# Fitting a helical minibinder to phage protein gp36

A phenylalanine sits on a helix of the Mu-like prophage protein gp36 from Gammaproteobacteria, flanked by leucines and arginines. This mix of grease and charge is our target, and a 70-residue minibinder meets it with helices 1 and 3.

Target sequence: MTYCTPQELIAHANRARLIGQLAGSDYAPLPAADDVQQYFTQGIVAPGYEQALSDLKARVEQAISLAAGDIDGYLTLLPDMRFPVETLKTACMDMALYRLFDVLDDKSVVKQLNDARHAFFNRLITGAAAKRQEAAYGSAQTDGPAAYWTDDRLQGY

Starting binder: HHSPDETLDDLQRLLDKLERVLFSGGDNNQDEVEEIKEEFEEIVEQNPDLPEPAAAFQDIFDVIAAEISN

This is the structural model for those sequences.
């Protein structure tokens, strides 16, 4: 499943003022950000940028496909959890945006948001796995909400 | 009639607002960030049945909030 469109990803990148930082093709730089956005929203190809925009479209489609594949993989491990549509869409946009950059340092906000989205899913997967393990071993300490349980009896002292 | 889906929608809406503040790229309104933080914390406190999902949303919130304060 795809969670965002190329148009949505480019609009997201444009709001973040990141289009100008995207690498061009081997043959030419990208045109101005407005021309990039017009290409994805209206199909208008800035003269002289045909190959650069075609290459960017292929990169955008691949970035979305790979990010969606990662999310699909995570959701396979979370079959009992429902997510807001916008949660999956914004996760896909952040993760796909990260894939559009060639080199990012550890402090890039793009990299940090990508890593946070992966950590979001992994936290939920780890929690779900722990609950399945407790259910499989018949935990005697399963009462209502566990958020308040720092009870010494659970800790065995 | 308070469904977990409605709570998660609200948390996601707050994250969207905070991300827009982050990407505005300027001297952002710290009053807006604080209002978003207060609303986020209130929703989490009012919905103790969602500790793991709420913690997962909090992790993303903390990353974004830290970047805004940078």
């Amino acid at each position: 499943m795809t969670y965002c469109t190329p148009q949505e990803l480019i609009a997201h990148a444009n709001r973040a003022r990141l289009i100008g930082q995207l690498a061009g093709s081997d043959y030419a730089p990208l045109p101005a950000a407005d021309d990039v956005q017009q290409y994805f929203t209206q199909g208008i190809v800035a003269p002289g940028y045909e190959q650069a925009l075609s290459d960017l479209k292929a990169r955008v489609e691949q970035a979305i496909s790979l990010a969606a594949g990662d999310i699909d993989g995570y959701l396979t491990l979370l079959p009992d959890m429902r997510f807001p549509v916008e949660t999956l869409k914004t996760a896909c946009m952040d993760m796909a945006l990260y894939r559009l950059f060639d080199v990012l340092d550890d402090k890039s906000v793009v990299k940090q948001l990508n890593d946070a989205r992966h950590a979001f899913f992994n936290r939920l997967i780890t929690g779900a796995a722990a609950k399945r393990q407790e259910a499989a071993y018949g935990s005697a300490q399963t009462d209502g909400p566990a958020a308040y349980w720092t009870d010494d009896r659970l800790q065995g002292y | 009639h308070h469904s977990p889906d409605e709570t998660l929608d609200d948390l996601q809406r707050l994250l969207d607002k905070l991300e827009r503040v982050l990407f505005s790229g300027g001297d952002n309104n710290q009053d807006e960030v604080e209002e978003i933080k207060e609303e986020f914390e209130e929703i989490v406190e009012q919905n103790p049945d969602l500790p793991e999902p709420a913690a997962a949303f909090q992790d993303i919130f903390d990353v974004i909030a830290a970047e805004i304060s940078n």

Every structure and outcome here is computed, not measured. Each round mutates the parent sequence, the best binder so far, and is judged against it.

## Round 1: D16T and F57G

Q: Which way do D16T and F57G shift predicted affinity?

A: Downward. The model cannot place this binder confidently. In helix 1, Thr16 removes a negative charge near target Glu86, while in helix 3, Gly57 removes a ring that packs against target Phe120. The lost ring is a plausible culprit, but neither mutation is tested alone.

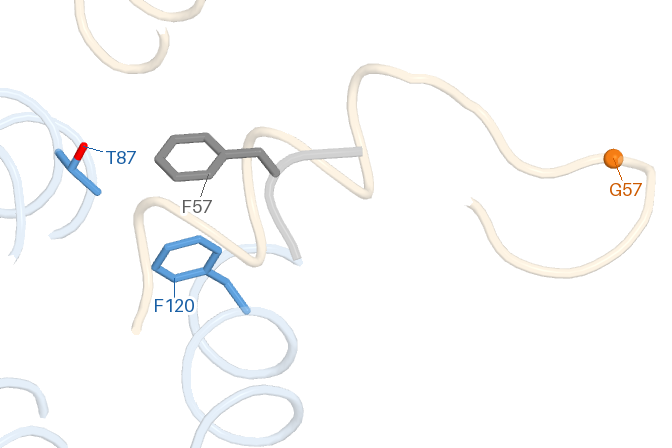
F57G overlaid on the parent's pose near target Thr87 and Phe120, with the old side chain gray, the new one orange and target residues blue. Throughout, dashed lines are the polar contacts of just the one model drawn; some don't hold up in repeat predictions, and the text doesn't count them.

## Round 2: D59F

Q: With D59F, does the binder hold on any differently?

A: Yes, its predicted hold weakens. Binder Asp59, in helix 3, forms a salt bridge with target Arg123. Phenylalanine cannot replace that charge pairing, which may be why no reliable pose emerges.

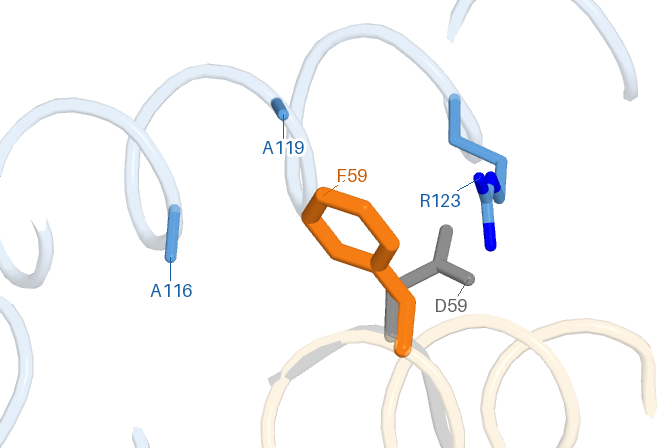
D59F beside target Ala116, Ala119 and Arg123.

## Round 3: D16A

Q: Is D16A favourable or unfavourable for binding?

A: Favourable, by prediction. Binder Asp16 lies near the similarly charged target Glu86, whereas Ala16 makes no lasting contact. The gain probably comes from relieving repulsion, a benefit that F57G may mask in round 1. D16A joins the parent sequence.

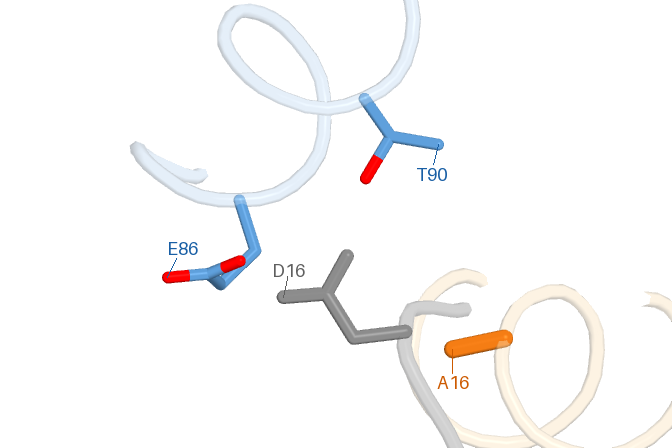
D16A beside target Glu86 and Thr90.

## Round 4: P4N, L8Q and Q12T

Q: In what direction, if any, do P4N, L8Q and Q12T move binding?

A: Sharply downward, the model predicts. The pose shifts, with binder position 4 still making no steady contact. Gln8 meets target Pro84 as leucine does, but is more polar. Thr12 keeps glutamine's contact with target Glu86 and hydrogen bond to Thr87, but loses its packing against Thr87. These helix 1 mutations arrive together, so blame is unassigned.

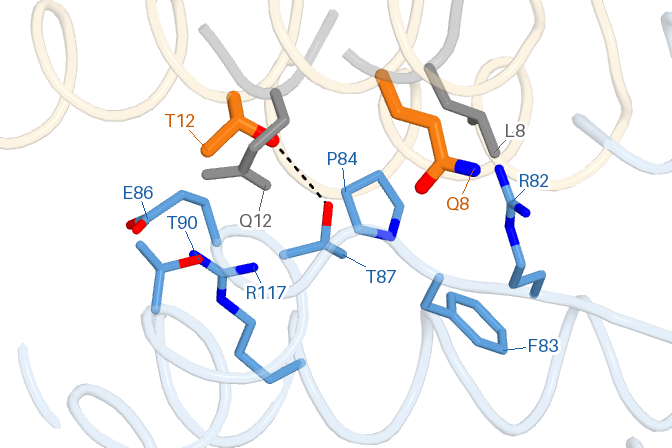
Q12T and L8Q near target Pro84, Glu86 and Thr87.

## Round 5: F23E and Q46E

Q: If the binder carries F23E and Q46E, does binding get stronger?

A: Yes, it is expected to. Binder Phe23, in helix 1, rests against target Ala16 and Leu113; Glu23 instead packs and forms a salt bridge with target Arg15. Binder Val63 also gains target Leu113. Position 46, in helix 2, has no steady contact either way, so the salt bridge is the likelier cause, though unproven. Both mutations carry forward.

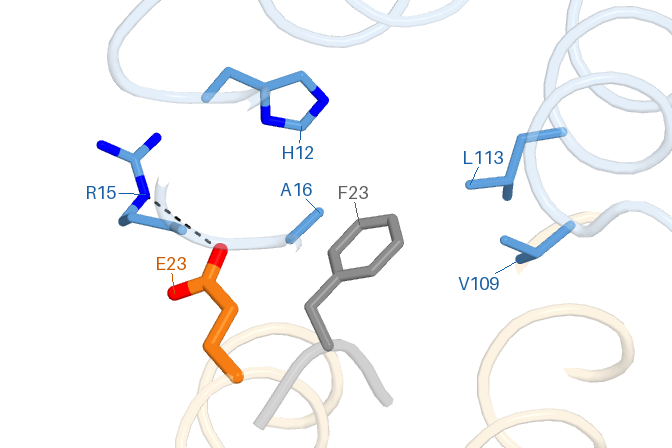
F23E among target Arg15, Ala16 and Leu113.

## Round 6: A56P

Q: Does A56P strengthen or weaken the complex?

A: It greatly weakens the modelled complex. Binder Ala56 nestles against target Phe120 and Leu124, and with proline there is no dependable pose. Proline lacks a backbone hydrogen-bond donor and may distort helix 3 here.

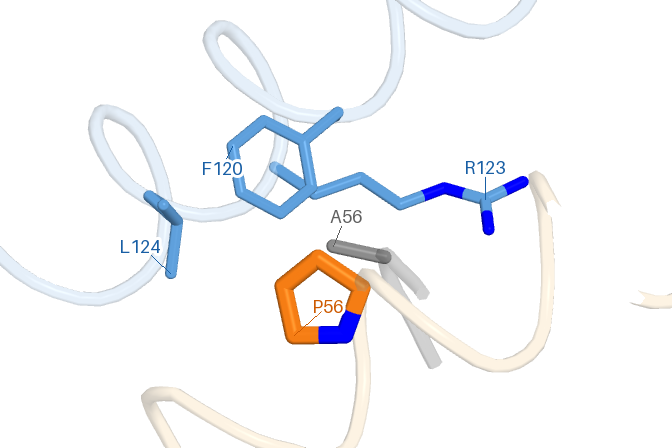
A56P facing target Phe120, Arg123 and Leu124.

## Round 7: A56S

Q: Which way does A56S shift affinity?

A: Predicted affinity falls steeply. Serine is close to alanine in size, yet the binder's placement becomes uncertain. Its hydroxyl probably suits the greasy target Phe120 and Leu124 poorly, so smallness alone seems insufficient.

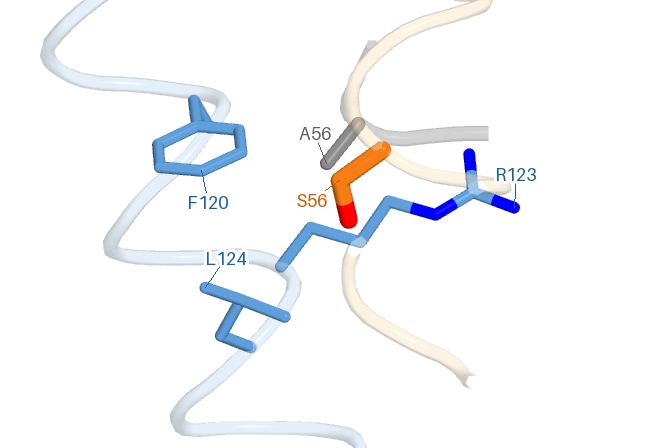
A56S facing target Phe120, Arg123 and Leu124.

## Round 8: D5E, E23A and E67F

Q: Do D5E, E23A and E67F change the binder's grip?

A: Yes, the computed grip is far weaker. No convincing pose remains. In the parent, Asp5 only grazes target Arg82, Glu23 pairs with target Arg15, and Glu67 leans on target Val109. Alanine cannot keep the salt bridge, a plausible cost, though the other mutations may contribute.

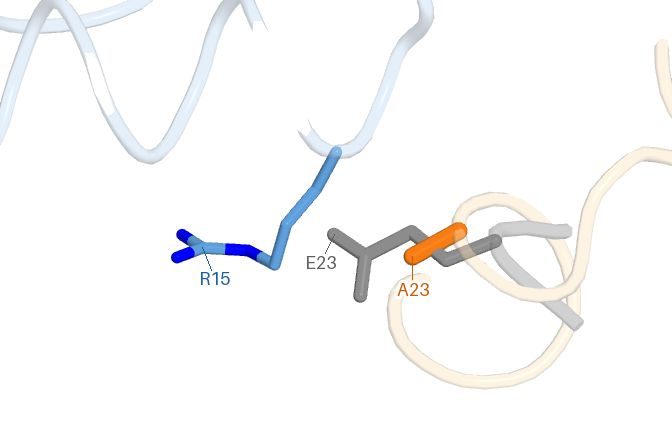
E23A overlaid on the parent's pose beside target Arg15.

## Round 9: L8Q

Q: Is L8Q alone favourable or unfavourable?

A: Strongly unfavourable in the prediction. Binder Leu8 packs against target Pro84, and glutamine leaves the pose unresolved. A nonpolar side chain seems to suit this spot, and L8Q could account for much of round 4's loss.

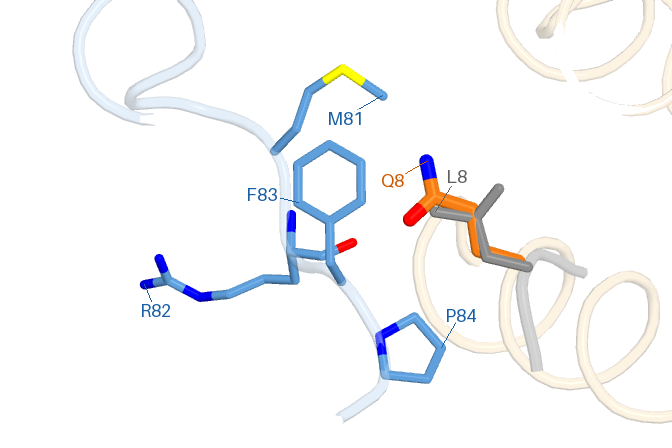
L8Q beside the target loop from Met81 to Pro84.

## Round 10: A55P and E67R

Q: Where do A55P and E67R move binding?

A: Far downward, as modelled. Binder Ala55 packs against target Arg123, which Pro55 merely brushes. Arg67 keeps target Val109 and adds Leu113 and a hydrogen bond to Gln112. The pose shifts: binder Glu23 gains target His12 and binder Val63 gains target Ala116, while binder Gln12 leaves target Glu86. These contacts do not explain so large a drop; proline may strain helix 3.

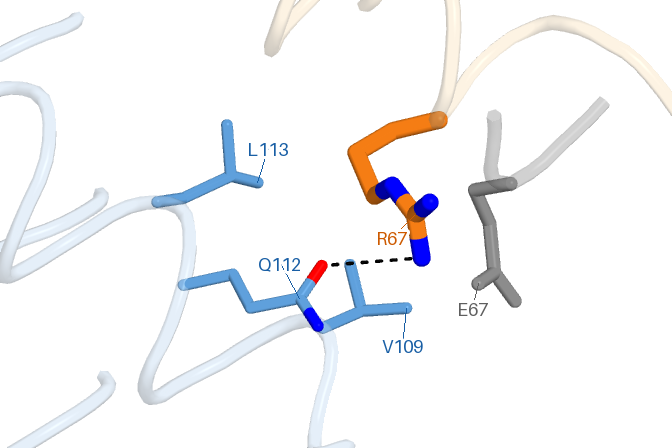
E67R near target Val109, Gln112 and Leu113.

## Round 11: P4V, L8Q and P53A

Q: Would P4V, L8Q and P53A make binding stronger?

A: No, predicted binding is much weaker. In the parent, Pro4 touches target Tyr148, Leu8 meets target Pro84, and Pro53 lies against target Met81 and Leu124. The variant has no trustworthy pose. Since L8Q is damaging alone, this says little about either proline.

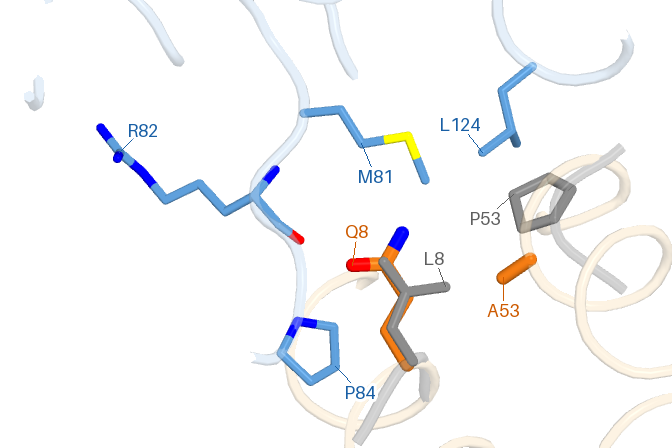
L8Q and P53A overlaid on the parent's pose near target Met81, Pro84 and Leu124.

## Round 12: H2R, E23Q and E67A

Q: Do H2R, E23Q and E67A strengthen or weaken the complex?

A: They are predicted to weaken it. Binder position 2 still lacks steady contact. Gln23 trades the salt bridge to target Arg15 for a backbone hydrogen bond, and reaches target Thr90 and Met93. Binder position 67 moves from target Val109 to Leu113. As the pose shifts, binder Leu8 leaves target Pro84, and binder Gln12 swaps target Glu86 and Thr87 for Arg82's backbone. The lost charge pair may matter, but is not isolated.

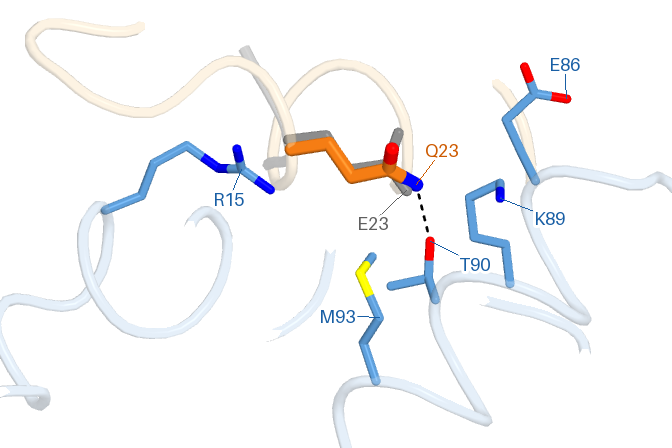
E23Q near target Arg15, Thr90 and Met93, with the old binder overlaid on the new pose.

## Round 13: D5K and S24A

Q: Which way do D5K and S24A shift affinity?

A: Downward, according to the model. Binder Asp5 lightly touches target Arg82 and Lys5 does not, while position 24 has no steady partner before or after. Contacts explain little here, although a positive charge near arginine may be unwelcome.

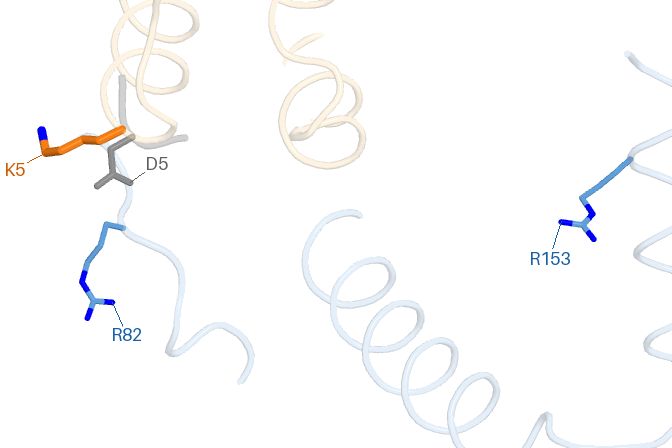
D5K near target Arg82 and Arg153.

## Round 14: Q12R and A56L

Q: With Q12R and A56L, does the binder hold on differently?

A: Yes, its expected hold is far poorer. No credible pose is found. Binder Gln12 packs against target Pro84, Glu86 and Thr87 and hydrogen-bonds to Thr87, while binder Ala56 meets target Phe120 and Leu124. Either larger replacement could crowd the interface.

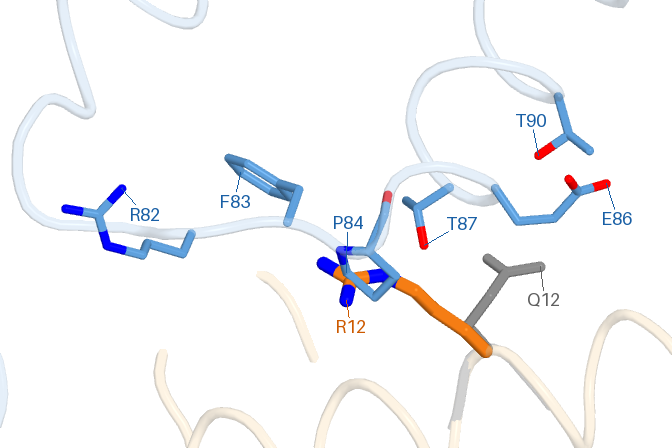
Q12R overlaid on the parent's pose near target Pro84, Glu86 and Thr87.

## Round 15: L22R, S24A and D49E

Q: Are L22R, S24A and D49E favourable or unfavourable?

A: Favourable, the computation says. Binder Leu22 has no steady partner in the parent, but Arg22 forms a salt bridge with target Asp94 and packs against Leu113, despite nearby Arg117. Binder Ala24 makes no steady contact, and the loop mutation D49E loses a faint touch on target Tyr148.

The pose shifts too. Binder Ala16 gains target Pro84 as binder Leu8 leaves it, binder Leu15 reaches target Phe120, and binder Gln12 exchanges target Glu86 and Thr87 for Arg82's backbone. A similar shift accompanies round 12's loss, so the new salt bridge is a likelier, if unproven, explanation. All three mutations carry forward.

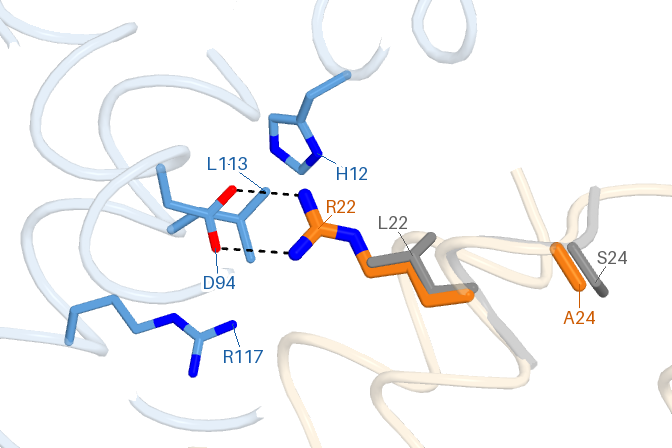
L22R and S24A near target Asp94, Leu113 and Arg117, with the old binder overlaid on the new pose.

## Round 16: Q12A

Q: In what direction, if any, does Q12A move binding?

A: Upward, by prediction. Binder Gln12 now hydrogen-bonds to target Arg82's backbone and packs against Phe83 and Pro84; Ala12 keeps only Pro84. Binder Ala16 gains target Glu86, while binder Leu15 and Val63 lose target Phe120 and Leu113, respectively. Contacts alone do not explain the gain, but a small side chain may seat helix 1 more comfortably. Q12A is kept.

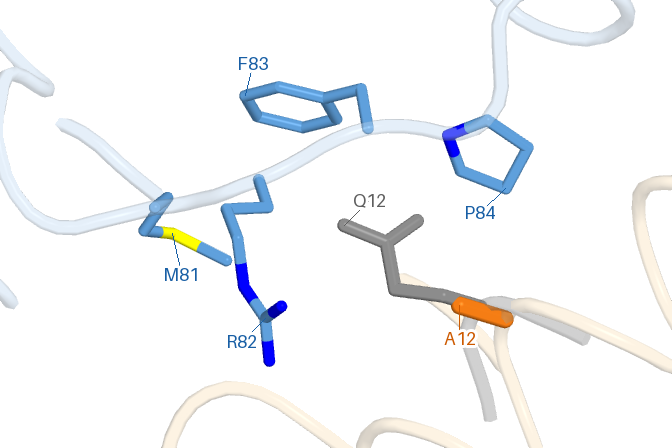
Q12A beside the target loop from Met81 to Pro84.

## Round 17: A56P and E67A

Q: If the binder carries A56P and E67A, does binding get stronger?

A: No, modelled binding drops sharply. The parent's Ala56 contacts target Phe120, Arg123 and Leu124, and its Glu67 lies against target Val109 and Leu113. The variant cannot be placed reliably. Proline is the main suspect, given its solo result in round 6.

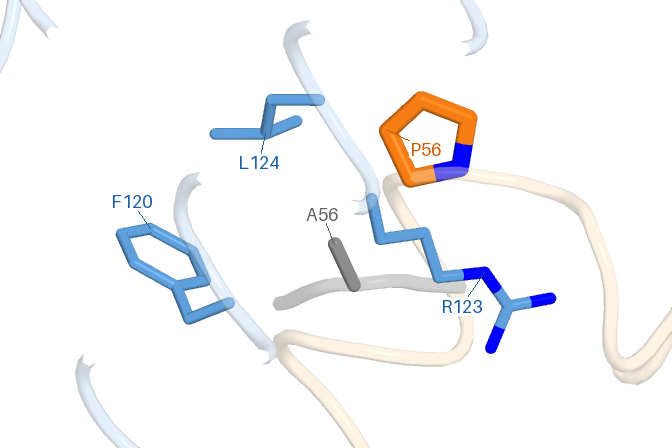
A56P overlaid on the parent's pose near target Phe120, Arg123 and Leu124.

## Round 18: E19S and R22Y

Q: Do E19S and R22Y strengthen or weaken the complex?

A: They weaken the predicted complex severely. Binder Glu19 lies along target Glu86, Thr87 and Thr90 and pairs with Arg117, while binder Arg22 pairs with target Asp94. Neither replacement is charged, and no clear pose survives. The lost salt bridges probably matter, in unknown proportions.

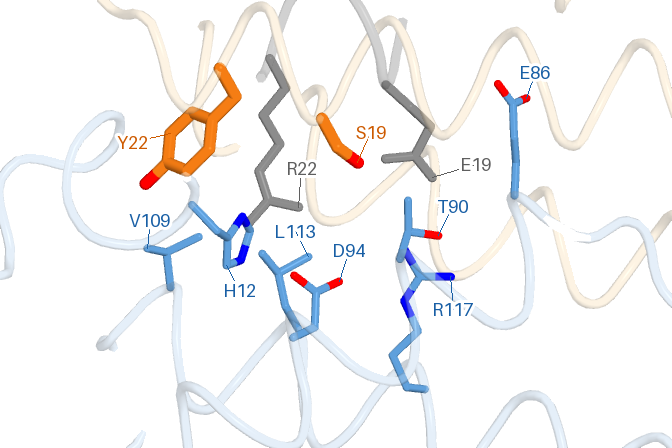
R22Y and E19S near target Thr90, Asp94 and Arg117.

## What gp36 wants from a binder

The best design comes from round 16 and carries Q12A, D16A, L22R, F23E, S24A, Q46E and D49E. Its predicted binding is far better than the starting binder's, with a confidently modelled interface.

Final binder: HHSPDETLDDLARLLAKLERVREAGGDNNQDEVEEIKEEFEEIVEENPELPEPAAAFQDIFDVIAAEISN

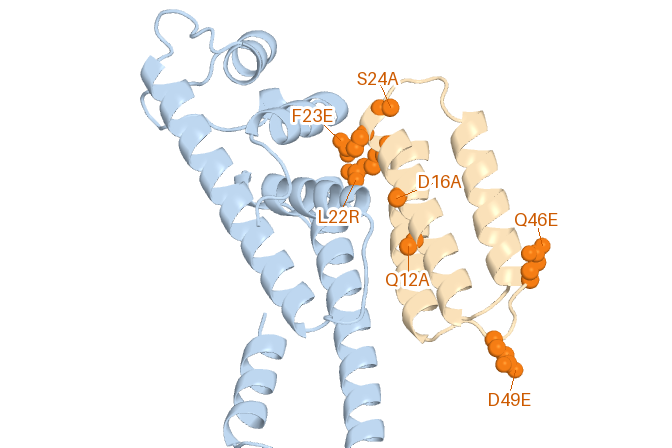
The final complex, with the target pale blue, the binder pale orange and mutated side chains as orange spheres.

On helix 1, the predictions favor complementary charges: binder Glu19, Arg22 and Glu23 pair with target Arg117, Asp94 and Arg15, respectively. Binder Asp9 and Arg20 add salt bridges to target Arg82 and Glu86, though neither is tested by mutation. Alanine suits binder positions 12 and 16, against target Pro84.

On helix 3, they favor nonpolar packing around target Phe120, supplied by a small Ala56 and the larger Phe57 and Ile60. Binder Asp59 pairs with target Arg123, binder Val63 meets target Ala116, and binder Glu67 covers target Val109 and Leu113.

The predictions argue against aspartate at binder position 16, phenylalanine at 59, and proline or serine at 56. Glutamine at 8 also fares badly, at least in the earlier pose. Mutation sets that remove the charges at 19, 22 or 23 all lose ground, so those are best kept.